How does an antibody hold a helical surface where a charged arginine sits beside aromatic and aliphatic side chains? Burying the nonpolar groups releases water favorably, while burying the charge has a cost that polar partners must repay. That is the problem posed by our target, a BrnT family toxin from Luteibacter. Every structure and binding outcome here is a prediction, with no affinity measurement behind it.

The target: MTGPRFEWDDEKARKNLSKHGITFTSAAEVFKDAWVLEEPDDRDYSEHRHIAIGVANRQTLFVVFTPRGESIRLISARKAARHEFTRYWNNRLLHA

The starting antibody Fv: VH: QVQLQQSGTELKKPGASVKISCKATGYDFKFYLMEWIKQRPGHGLEWIGEIFAAIGRTNYNENFKGKATFTANTSSNTVYMQLSSLTSEDSAVYYCARVNSSGAMAYWGQGTLVTVSA VL: DIVMTQSQKFMSTSVGDRVSVTCKASQNSDYLVAWYQEKPGQSPKTLIYSNSKRQSGVPDRFTGSASGTDFTLTITNVQSEDLAEYFCQQYGSYPDTFGGGTKLEIK

This is the structural model for those sequences.
């Protein structure tokens, strides 16, 4: 009945809100999106980092996270860039 | 082949509004973001914002909120930008542009000159 | 907002030369940078996107590169038709921002 649990570094969450205007609480809602796109983060060196592109609070977000067993550790969240937004919505509109 | 055709030159007085059209051919325009760019001599290029017609999503540069409004008519493959409360600062060439799959502007309209003078 | 600075407003060159137009971003971020060519009386034309990828139909003498916050458009074997204004743009972080432009002139 419960979804995954979320964790994060409070200082990173504060910096993320200041920089991007996105709370990690709202970013976590991306993982309730049935159409979320998840993949390893090839752009960062971290082998354990993943990205999710999905909708939360009527915004399309790009979320960096690390799976931690039954939990998801949020690392950063921002609005999707143009190519990320287009990738998400084209997939959803074609397959929905 | 992708083509963007914009409406013609506009001469306006301060306080008026103007609506610029950008008609798309050669692709299904509602699945691609359409960008709007302002070019004023001495100020280079400024991004005004964008529209994704399939879901009606607009995104505006903060500097243009309240100034610019985007709409689309999917049956005519046309997007519009309305500029309100015109001042001399709004005198510029305005471009529509479609992005490629990477999100870069790849196809540009021919530009629409808007001149605002008393 | 990310400021894109093209410190050279004018550059002079000759046909056959190699020239580099530079652009510096104000912040270290995940950049997507494009380069545009604007000739008098014409709309901008996209040359390079995603830092180094050439737009379809653009000659291979145009190349883009990135190092940290420094971005470069290199034109080898300059042709007379390359005399234009060149703009960089970042589109990796909203809002998109453009450099002030660099006019390439022939001596």
């Amino acid at each position: 009945m419960t979804g995954p649990r979320f964790e994060w570094d409070d200082e990173k969450a504060r910096k993320n809100l200041s920089k991007h205007g996105i709370t990690f609480t709202s970013a976590a809602e991306v993982f309730k999106d049935a159409w979320v796109l998840e993949e390893p983060d090839d752009r960062d060196y971290s082998e354990h980092r993943h990205i999710a592109i999905g909708v939360a609070n009527r915004q399309t977000l790009f979320v960096v996270f690390t799976p931690r067993g039954e939990s998801i550790r949020l690392i950063s969240a921002r609005k999707a860039a143009r190519h990320e937004f287009t990738r998400y919505w084209n997939n959803r509109l074609l397959h929905a | 082949q992708v083509q963007l055709q914009q409406s013609g030159t506009e001469l306006k007085k301060p306080g008026a509004s103007v609506k610029i059209s950008c008609k798309a051919t050669g692709y299904d325009f509602k699945f691609y973001l359409m960008e709007w760019i302002k070019q004023r001599p001495g100020h280079g290029l400024e991004w005004i914002g964008e529209i994704f017609a399939a879901i009606g999503r607009t995104n505006y540069n903060e500097n243009f909120k309240g100034k610019a409004t985007f709409t689309a008519n999917t049956s005519s493959n046309t997007v519009y930008m309305q500029l309100s409360s015109l001042t001399s600062e709004d005198s510029a060439v305005y471009y529509c542009a479609r992005v490629n799959s990477s999100g870069a502007m790849a196809y540009w309209g021919q530009g629409t000159l808007v001149t605002v003078s008393a | 907002d990310i400021v894109m600075t093209q410190s050279q407003k004018f550059m002079s060159t000759s046909v056959g030369d190699r020239v580099s137009v530079t652009c510096k971003a104000s912040q270290n971020s995940d950049y997507l940078v494009a380069w545009y060519q604007e000739k008098p009386g014409q709309s901008p034309k996209t040359l390079i996107y995603s830092n180094s990828k050439r737009q379809s139909g653009v000659p291979d003498r145009f190349t883009g590169s990135a190092s940290g916050t420094d971005f470069t458009l290199t034109i080898t074997n300059v042709q007379s038709e390359d005399l234009a204004e060149y703009f960089c743009q970042q589109y990796g972080s909203y809002p998109d921002t453009f450099g002030g432009g660099t006019k390439l002139e022939i001596k």

Binder residues carry HC or LC, for heavy or light chain, and are numbered sequentially along each chain. Residues without a prefix belong to the target. At the start, HC E35, HC E50 and LC D96 form salt bridges with R82, while HC F31, HC L33, HC F52, HC I55 and HC R57 lie along F85, W89 and L93. Each step is compared with the baseline, the best design so far.

What happens when two aromatic residues become lysines, in HC F52K + LC Y91K? Predicted binding is greatly reduced, and the baseline stays. HC F52, in CDR-H2, rests against F85, W89 and L93, while LC Y91, in CDR-L3, only grazes R82. The variant cannot be placed reliably, so its contacts are unknown. Positive charges beside a hydrophobic patch and an arginine are both plausible liabilities, and this step cannot separate them.

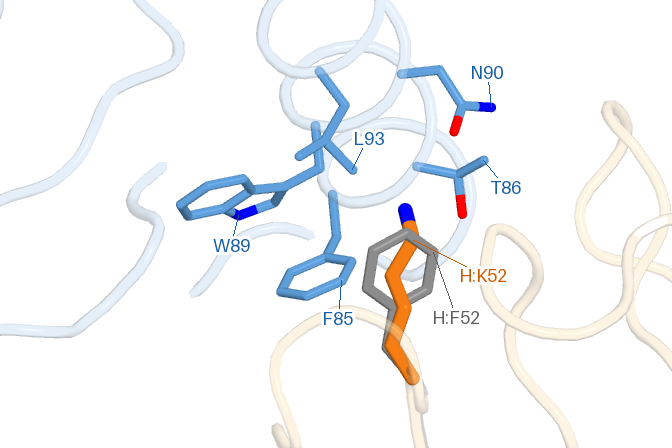
HC F52K, laid onto the earlier pose near F85, W89 and L93, with the old side chain gray, the new one orange and target residues blue. In every panel, a dashed line is a polar contact in that particular model; a bond that most other predictions lack is treated as absent in the text.

What does an aromatic ring do in CDR-H1, with HC L33F? The variant is a better predicted binder and becomes the baseline. Leucine lies against R82 and F85, and phenylalanine keeps both partners. The gain probably comes from fit: a broad, flat ring can cover more of an arginine and a neighboring aromatic than a branched chain can.

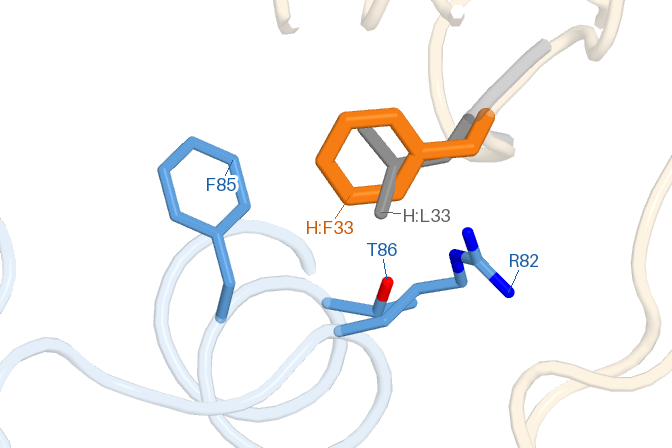
HC L33F beside R82, F85 and T86.

How does CDR-H2 respond to HC E50F + HC F52S? The design ranks far worse and is dropped. In the baseline, HC E50 pairs with R82, and HC F52 covers F85, T86 and W89. No dependable pose emerges for the variant. Phenylalanine cannot balance a charge and serine offers little nonpolar surface, so either substitution could be responsible.

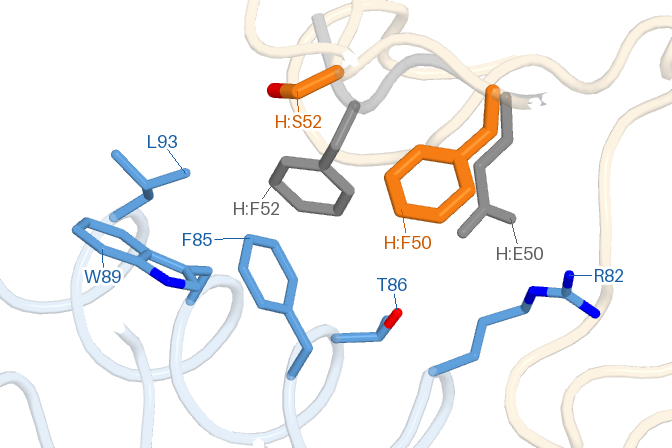
HC E50F + HC F52S, laid onto the earlier pose near R82, F85 and W89.

And one extra methylene in CDR-L3, with LC D96E? The variant is predicted to bind more weakly, so aspartate stays. Glutamate still forms the salt bridge with R82, and HC E35 even adds packing against that arginine. The contacts alone do not explain the loss, though the longer chain may fit less comfortably in a crowded pocket.

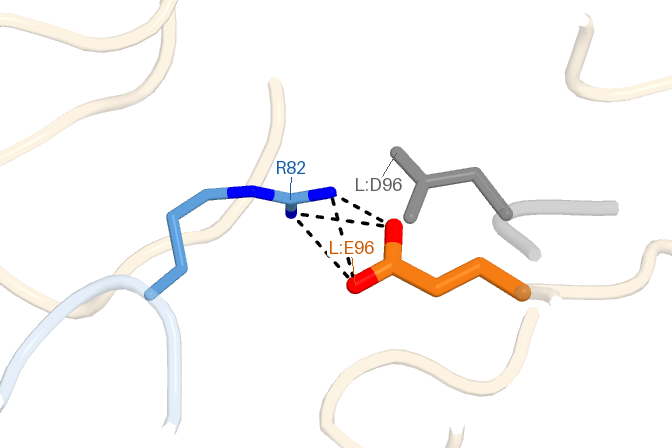
LC D96E beside R82.

Does a hydroxyl in CDR-H3 matter, as tested by HC S102G? Predicted binding is essentially unchanged, and the baseline stands. Serine and glycine both merely brush H83, which suggests that this side chain contributes little. The added packing of HC E35 against R82 appears here too, without evident benefit.

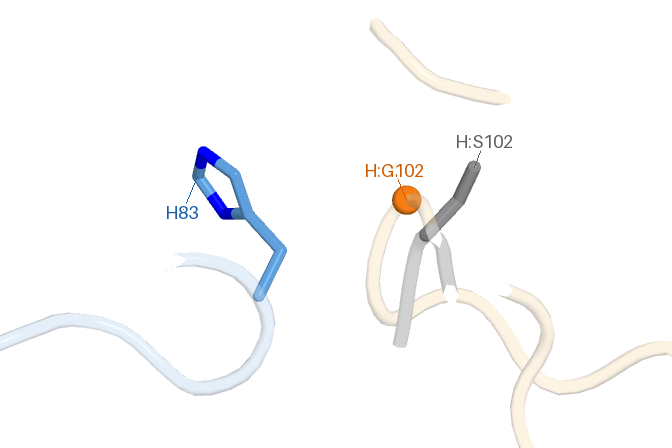
HC S102G near H83.

What follows from shrinking one residue and enlarging another, in HC A54G + LC L32F? Predicted binding is improved, and both substitutions enter the baseline. HC 54, in CDR-H2, skims L93 before and after. LC 32, in CDR-L1, goes from a faint contact with H83 to nothing persistent. Meanwhile HC F52 regains its contact with L93. Glycine might let that loop settle closer, but neither substitution is tested alone.

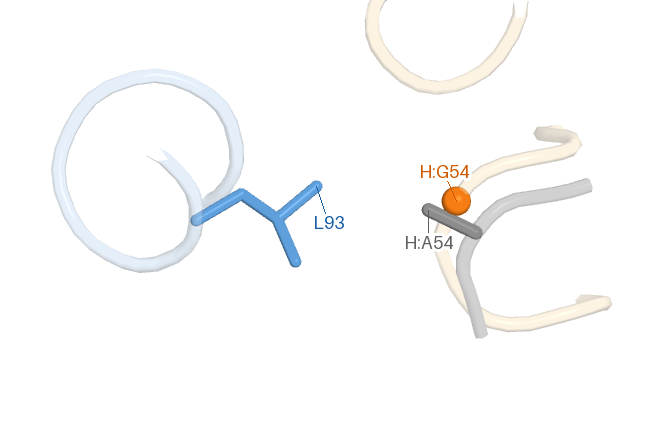
HC A54G near L93.

What about a larger, nonpolar residue in CDR-H3, with HC S101L? The design ranks about the same and is not kept. Serine just reaches H83, and leucine extends to T86 and N90 as well. All these contacts are glancing, so they probably bury too little surface to matter.

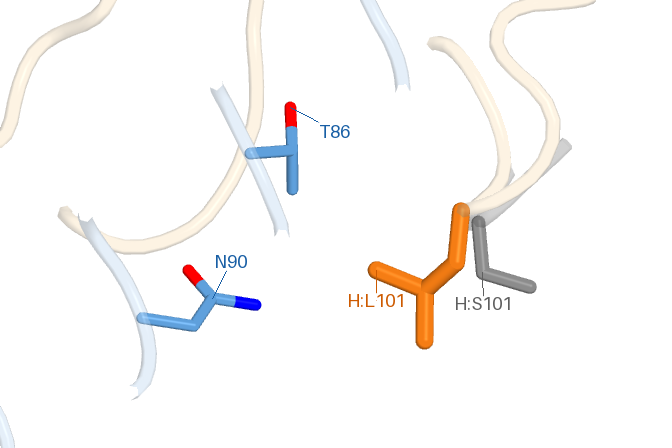
HC S101L near T86 and N90.

Suppose that leucine comes with two other changes, as HC F31L + HC V99T + HC S101L? This design is predicted to bind more tightly, and all three are carried forward. In CDR-H1, HC L31 keeps the phenylalanine's backbone hydrogen bond to N90 and its packing against N90, L93 and L94. In CDR-H3, HC T99 touches R82 more lightly than valine did, and HC L101 makes the same glancing contacts as in the previous step.

Since HC S101L alone made no difference, the gain presumably involves at least one of the other two. Leucine may fit the helix better, or threonine may be a more suitable neighbor for a charge. The contacts do not settle it.

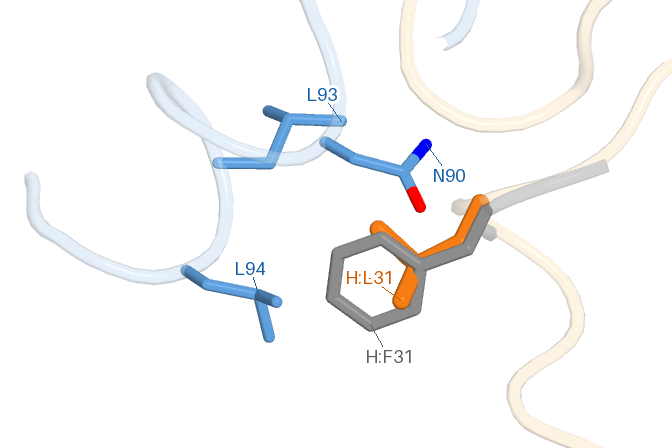
HC F31L beside N90, L93 and L94.

What does another acid near the arginine do, with HC T99D? Predicted binding is about unchanged, and threonine stays. Aspartate forms no salt bridge, and even threonine's light touch on R82 disappears. Around it, HC E50 adds packing against R82, LC Y94 gains a hydrogen bond to it, and HC L101 settles against T86, while the backbone hydrogen bond from HC G103 to R82 is lost. These shifts may roughly cancel.

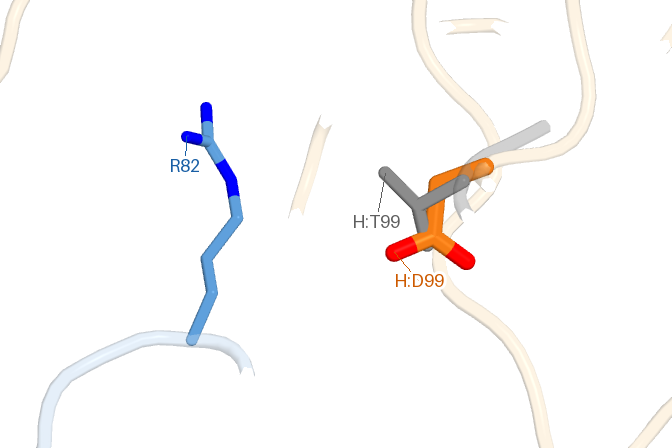
HC T99D near R82.

What if an acid moves from CDR-L3 to CDR-H3, through HC G103D + LC D96G? The result is a poorer predicted binder and is set aside. HC D103 packs against R82 and forms a salt bridge in place of glycine's backbone hydrogen bond, and HC T99 gains a hydrogen bond to R82. However, the LC D96 salt bridge and the LC Y94 packing against R82 are gone. The net charge is the same, which suggests that where an acid sits matters.

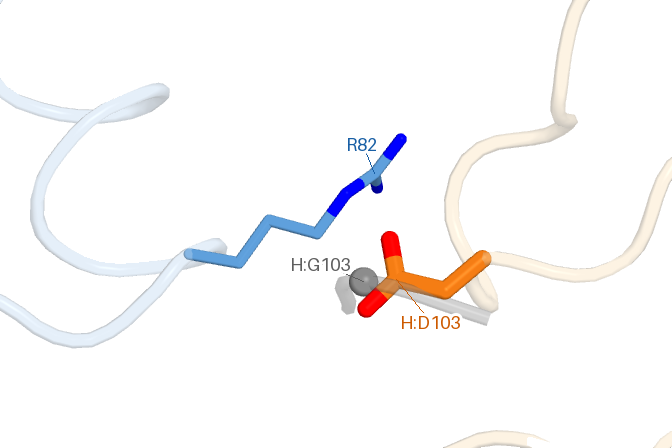
HC G103D beside R82.

Now consider the opposite arrangement of ring and leucine in CDR-H1: how does HC L31Y + HC F33L fare? It is predicted to bind worse, and the baseline holds. HC Y31 retains N90 and L93 but loses L94. HC L33 still lies against R82 but exchanges F85 for T86, and HC I55 also loses F85. Thinner coverage of F85 fits the earlier advantage of HC F33, although the tyrosine may share the blame.

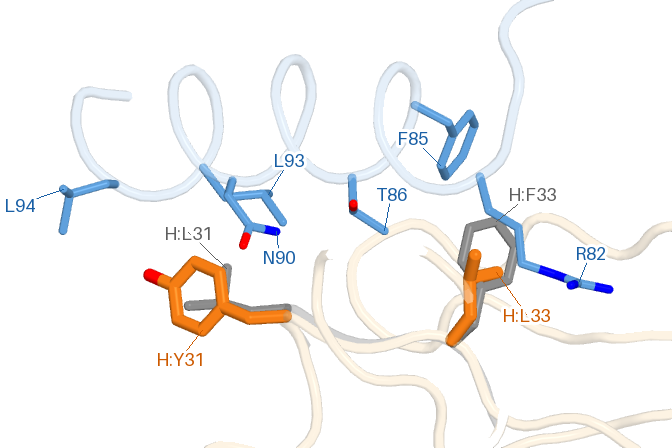
HC L31Y + HC F33L among R82, F85, T86, N90, L93 and L94.

What comes of changing the charges with HC L31R + HC E35Q + HC R57K? Predicted binding is reduced, and none is kept. HC R31 preserves the backbone hydrogen bond and the packing against N90 and L94, but gives up L93. HC Q35, in CDR-H1, offers R82 a neutral hydrogen bond in place of a salt bridge. HC K57, in CDR-H2, lies against F85 as arginine did. The first two changes look the likelier costs, though neither is isolated.

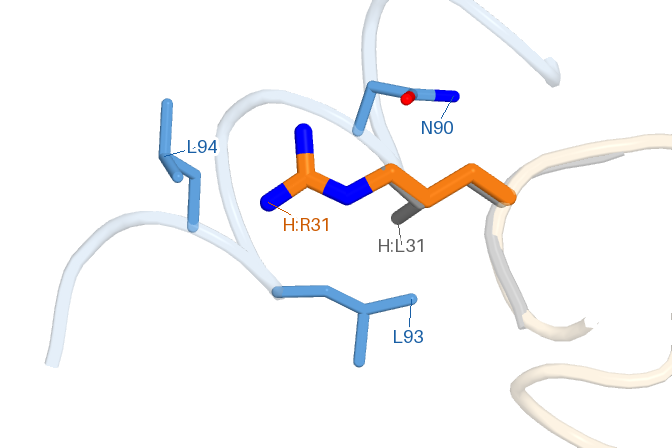
HC L31R beside N90, L93 and L94.

How about trimming two side chains, with HC I55V + LC D96A? The variant ranks worse and is discarded. In CDR-H2, valine keeps isoleucine's contacts with F85 and W89. Alanine, however, loses the salt bridge and scarcely reaches R82, and the HC G103 hydrogen bond goes too. LC F32 now rests against H83, and LC Y91 makes a backbone hydrogen bond to R82, but these apparently do not replace the missing carboxylate.

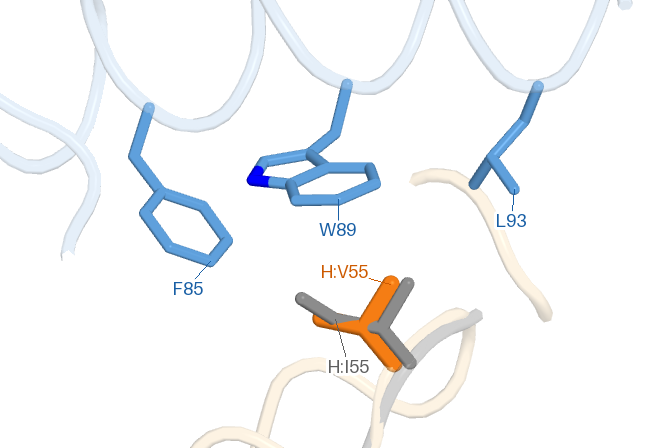
HC I55V near F85, W89 and L93.

What happens with less bulk in CDR-H1 and CDR-L1, in HC L31A + LC F32G? The design is predicted to bind far more weakly, so both baseline residues remain. HC A31 keeps the backbone hydrogen bond to N90 but loses all packing against N90, L93 and L94. LC G32 loses only a marginal contact with H83, and LC Y31 comes to lie against A81 and H83. The uncovered leucines are the most visible cost, though glycine could also loosen the light-chain loop.

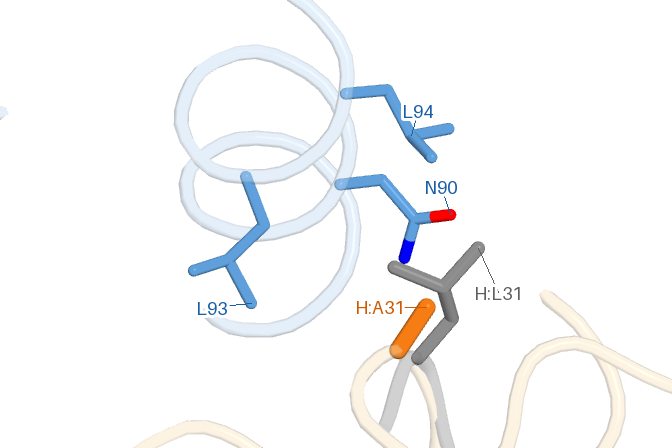
HC L31A near N90, L93 and L94.

What do two charges and a glycine bring, in HC I55E + HC T99K + LC Y91G? Predicted binding is sharply reduced, and the baseline is retained. HC I55 ordinarily covers F85 and W89, while the other two residues sit at the fringe of R82. The variant has no trustworthy pose, so we can only reason from chemistry. An acid against aromatic rings, a lysine near an arginine and a cavity left by tyrosine could each contribute.

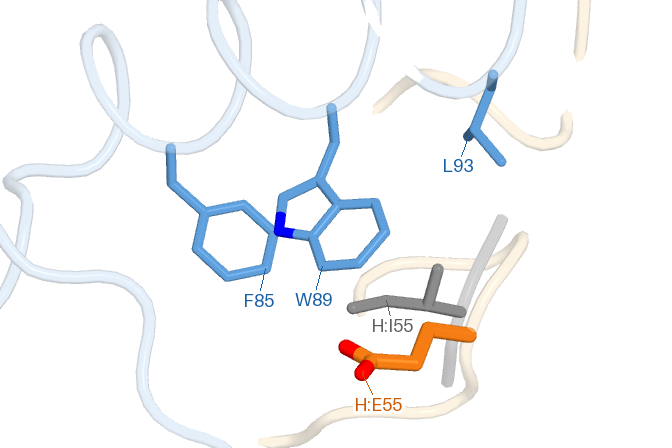
HC I55E, laid onto the earlier pose near F85, W89 and L93.

How much does the side chain at HC 57 matter, judging by HC R57H? The variant is predicted to bind about as well, and arginine stays. Histidine rests against F85 just as arginine does. This contact seems to need some surface more than it needs a full positive charge.

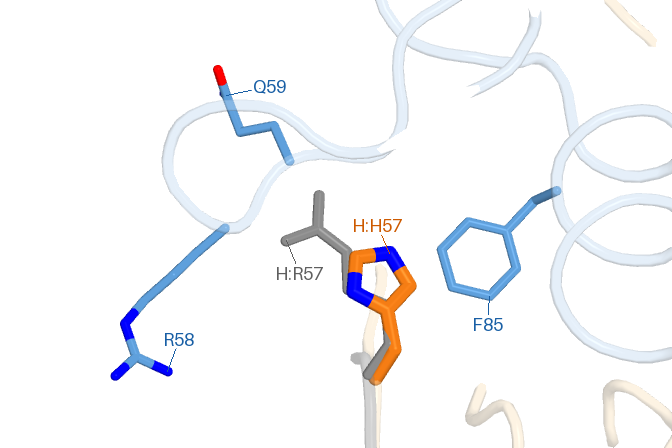
HC R57H near R58, Q59 and F85.

What is the effect of HC E50P + HC I55V, both in CDR-H2? This is a much poorer predicted binder and is not adopted. Valine again keeps F85 and W89. Proline lies against R82 but cannot form glutamate's salt bridge, and the HC G103 hydrogen bond is lost as well. Proline may also distort the backbone, so we cannot attribute the loss to charge alone.

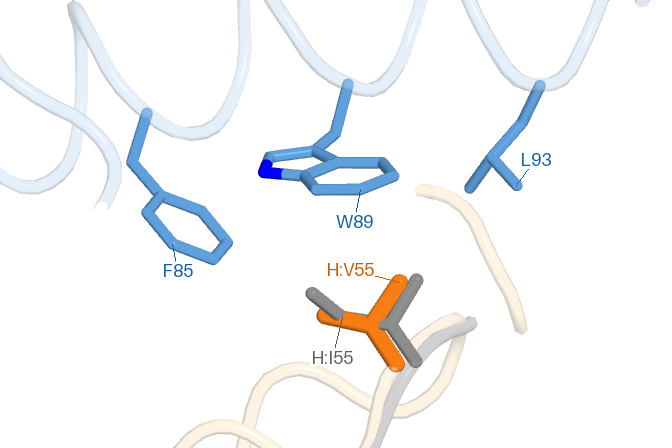
HC I55V beside F85, W89 and L93.

And the same valine in different company, as HC I55V + HC R57E + HC S102A? Predicted binding is effectively unchanged, and the baseline remains. HC V55 keeps F85 and W89, HC E57 still lies against F85 despite the reversed charge, and HC A102 brushes H83 as serine did. Unless opposing effects cancel, valine is tolerated. That points to LC D96A and HC E50P as the main costs in its earlier pairings.

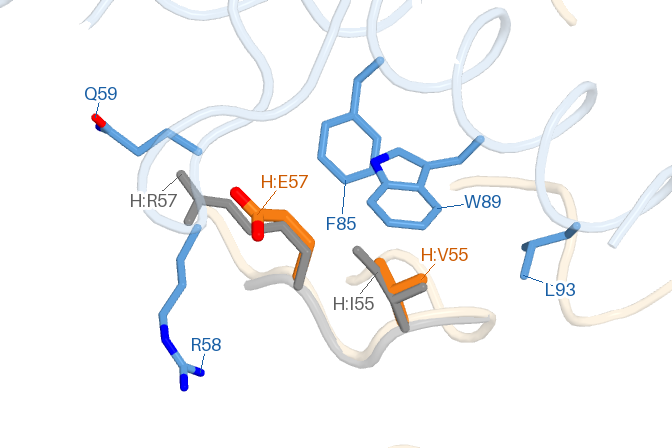
HC I55V + HC R57E near R58, Q59, F85, W89 and L93.

The best design overall therefore carries HC F31L + HC L33F + HC A54G + HC V99T + HC S101L + LC L32F. It ranks far better than the start, and its interface is predicted with confidence.

Its sequence: VH: QVQLQQSGTELKKPGASVKISCKATGYDFKLYFMEWIKQRPGHGLEWIGEIFAGIGRTNYNENFKGKATFTANTSSNTVYMQLSSLTSEDSAVYYCARTNLSGAMAYWGQGTLVTVSA VL: DIVMTQSQKFMSTSVGDRVSVTCKASQNSDYFVAWYQEKPGQSPKTLIYSNSKRQSGVPDRFTGSASGTDFTLTITNVQSEDLAEYFCQQYGSYPDTFGGGTKLEIK

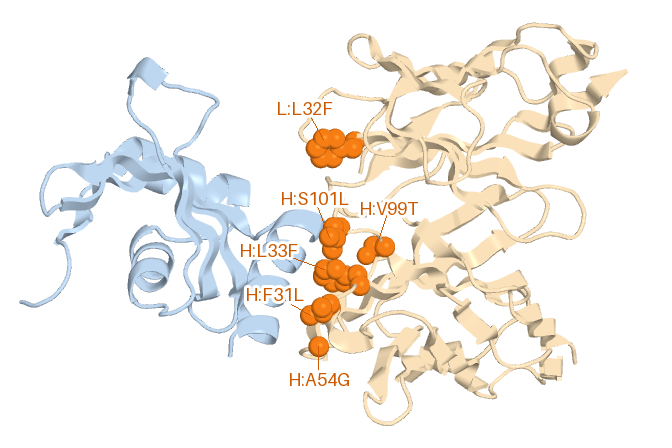
The final complex, with the target pale blue, the binder pale orange and side chains that differ from the start as orange spheres.

So what does this target want from a binder? Around R82, the predictions favor well-placed acids: glutamates at HC 35 and HC 50, and specifically aspartate at LC 96. The HC G103 backbone and the LC Y94 ring complete that pocket. Along the helix, they favor nonpolar cover: phenylalanine at HC 33 against R82 and F85, phenylalanine at HC 52 against F85, T86 and W89, isoleucine or valine at HC 55, and leucine at HC 31 against N90, L93 and L94. HC 57, HC 101 and HC 102 appear more permissive.

The predictions argue against removing, moving or lengthening the acids around R82, against lysines near it, and against charged or very small side chains at HC 31, HC 52 and HC 55. Most of these warnings come from combined substitutions, so the overall pattern is firmer than the case against any single residue.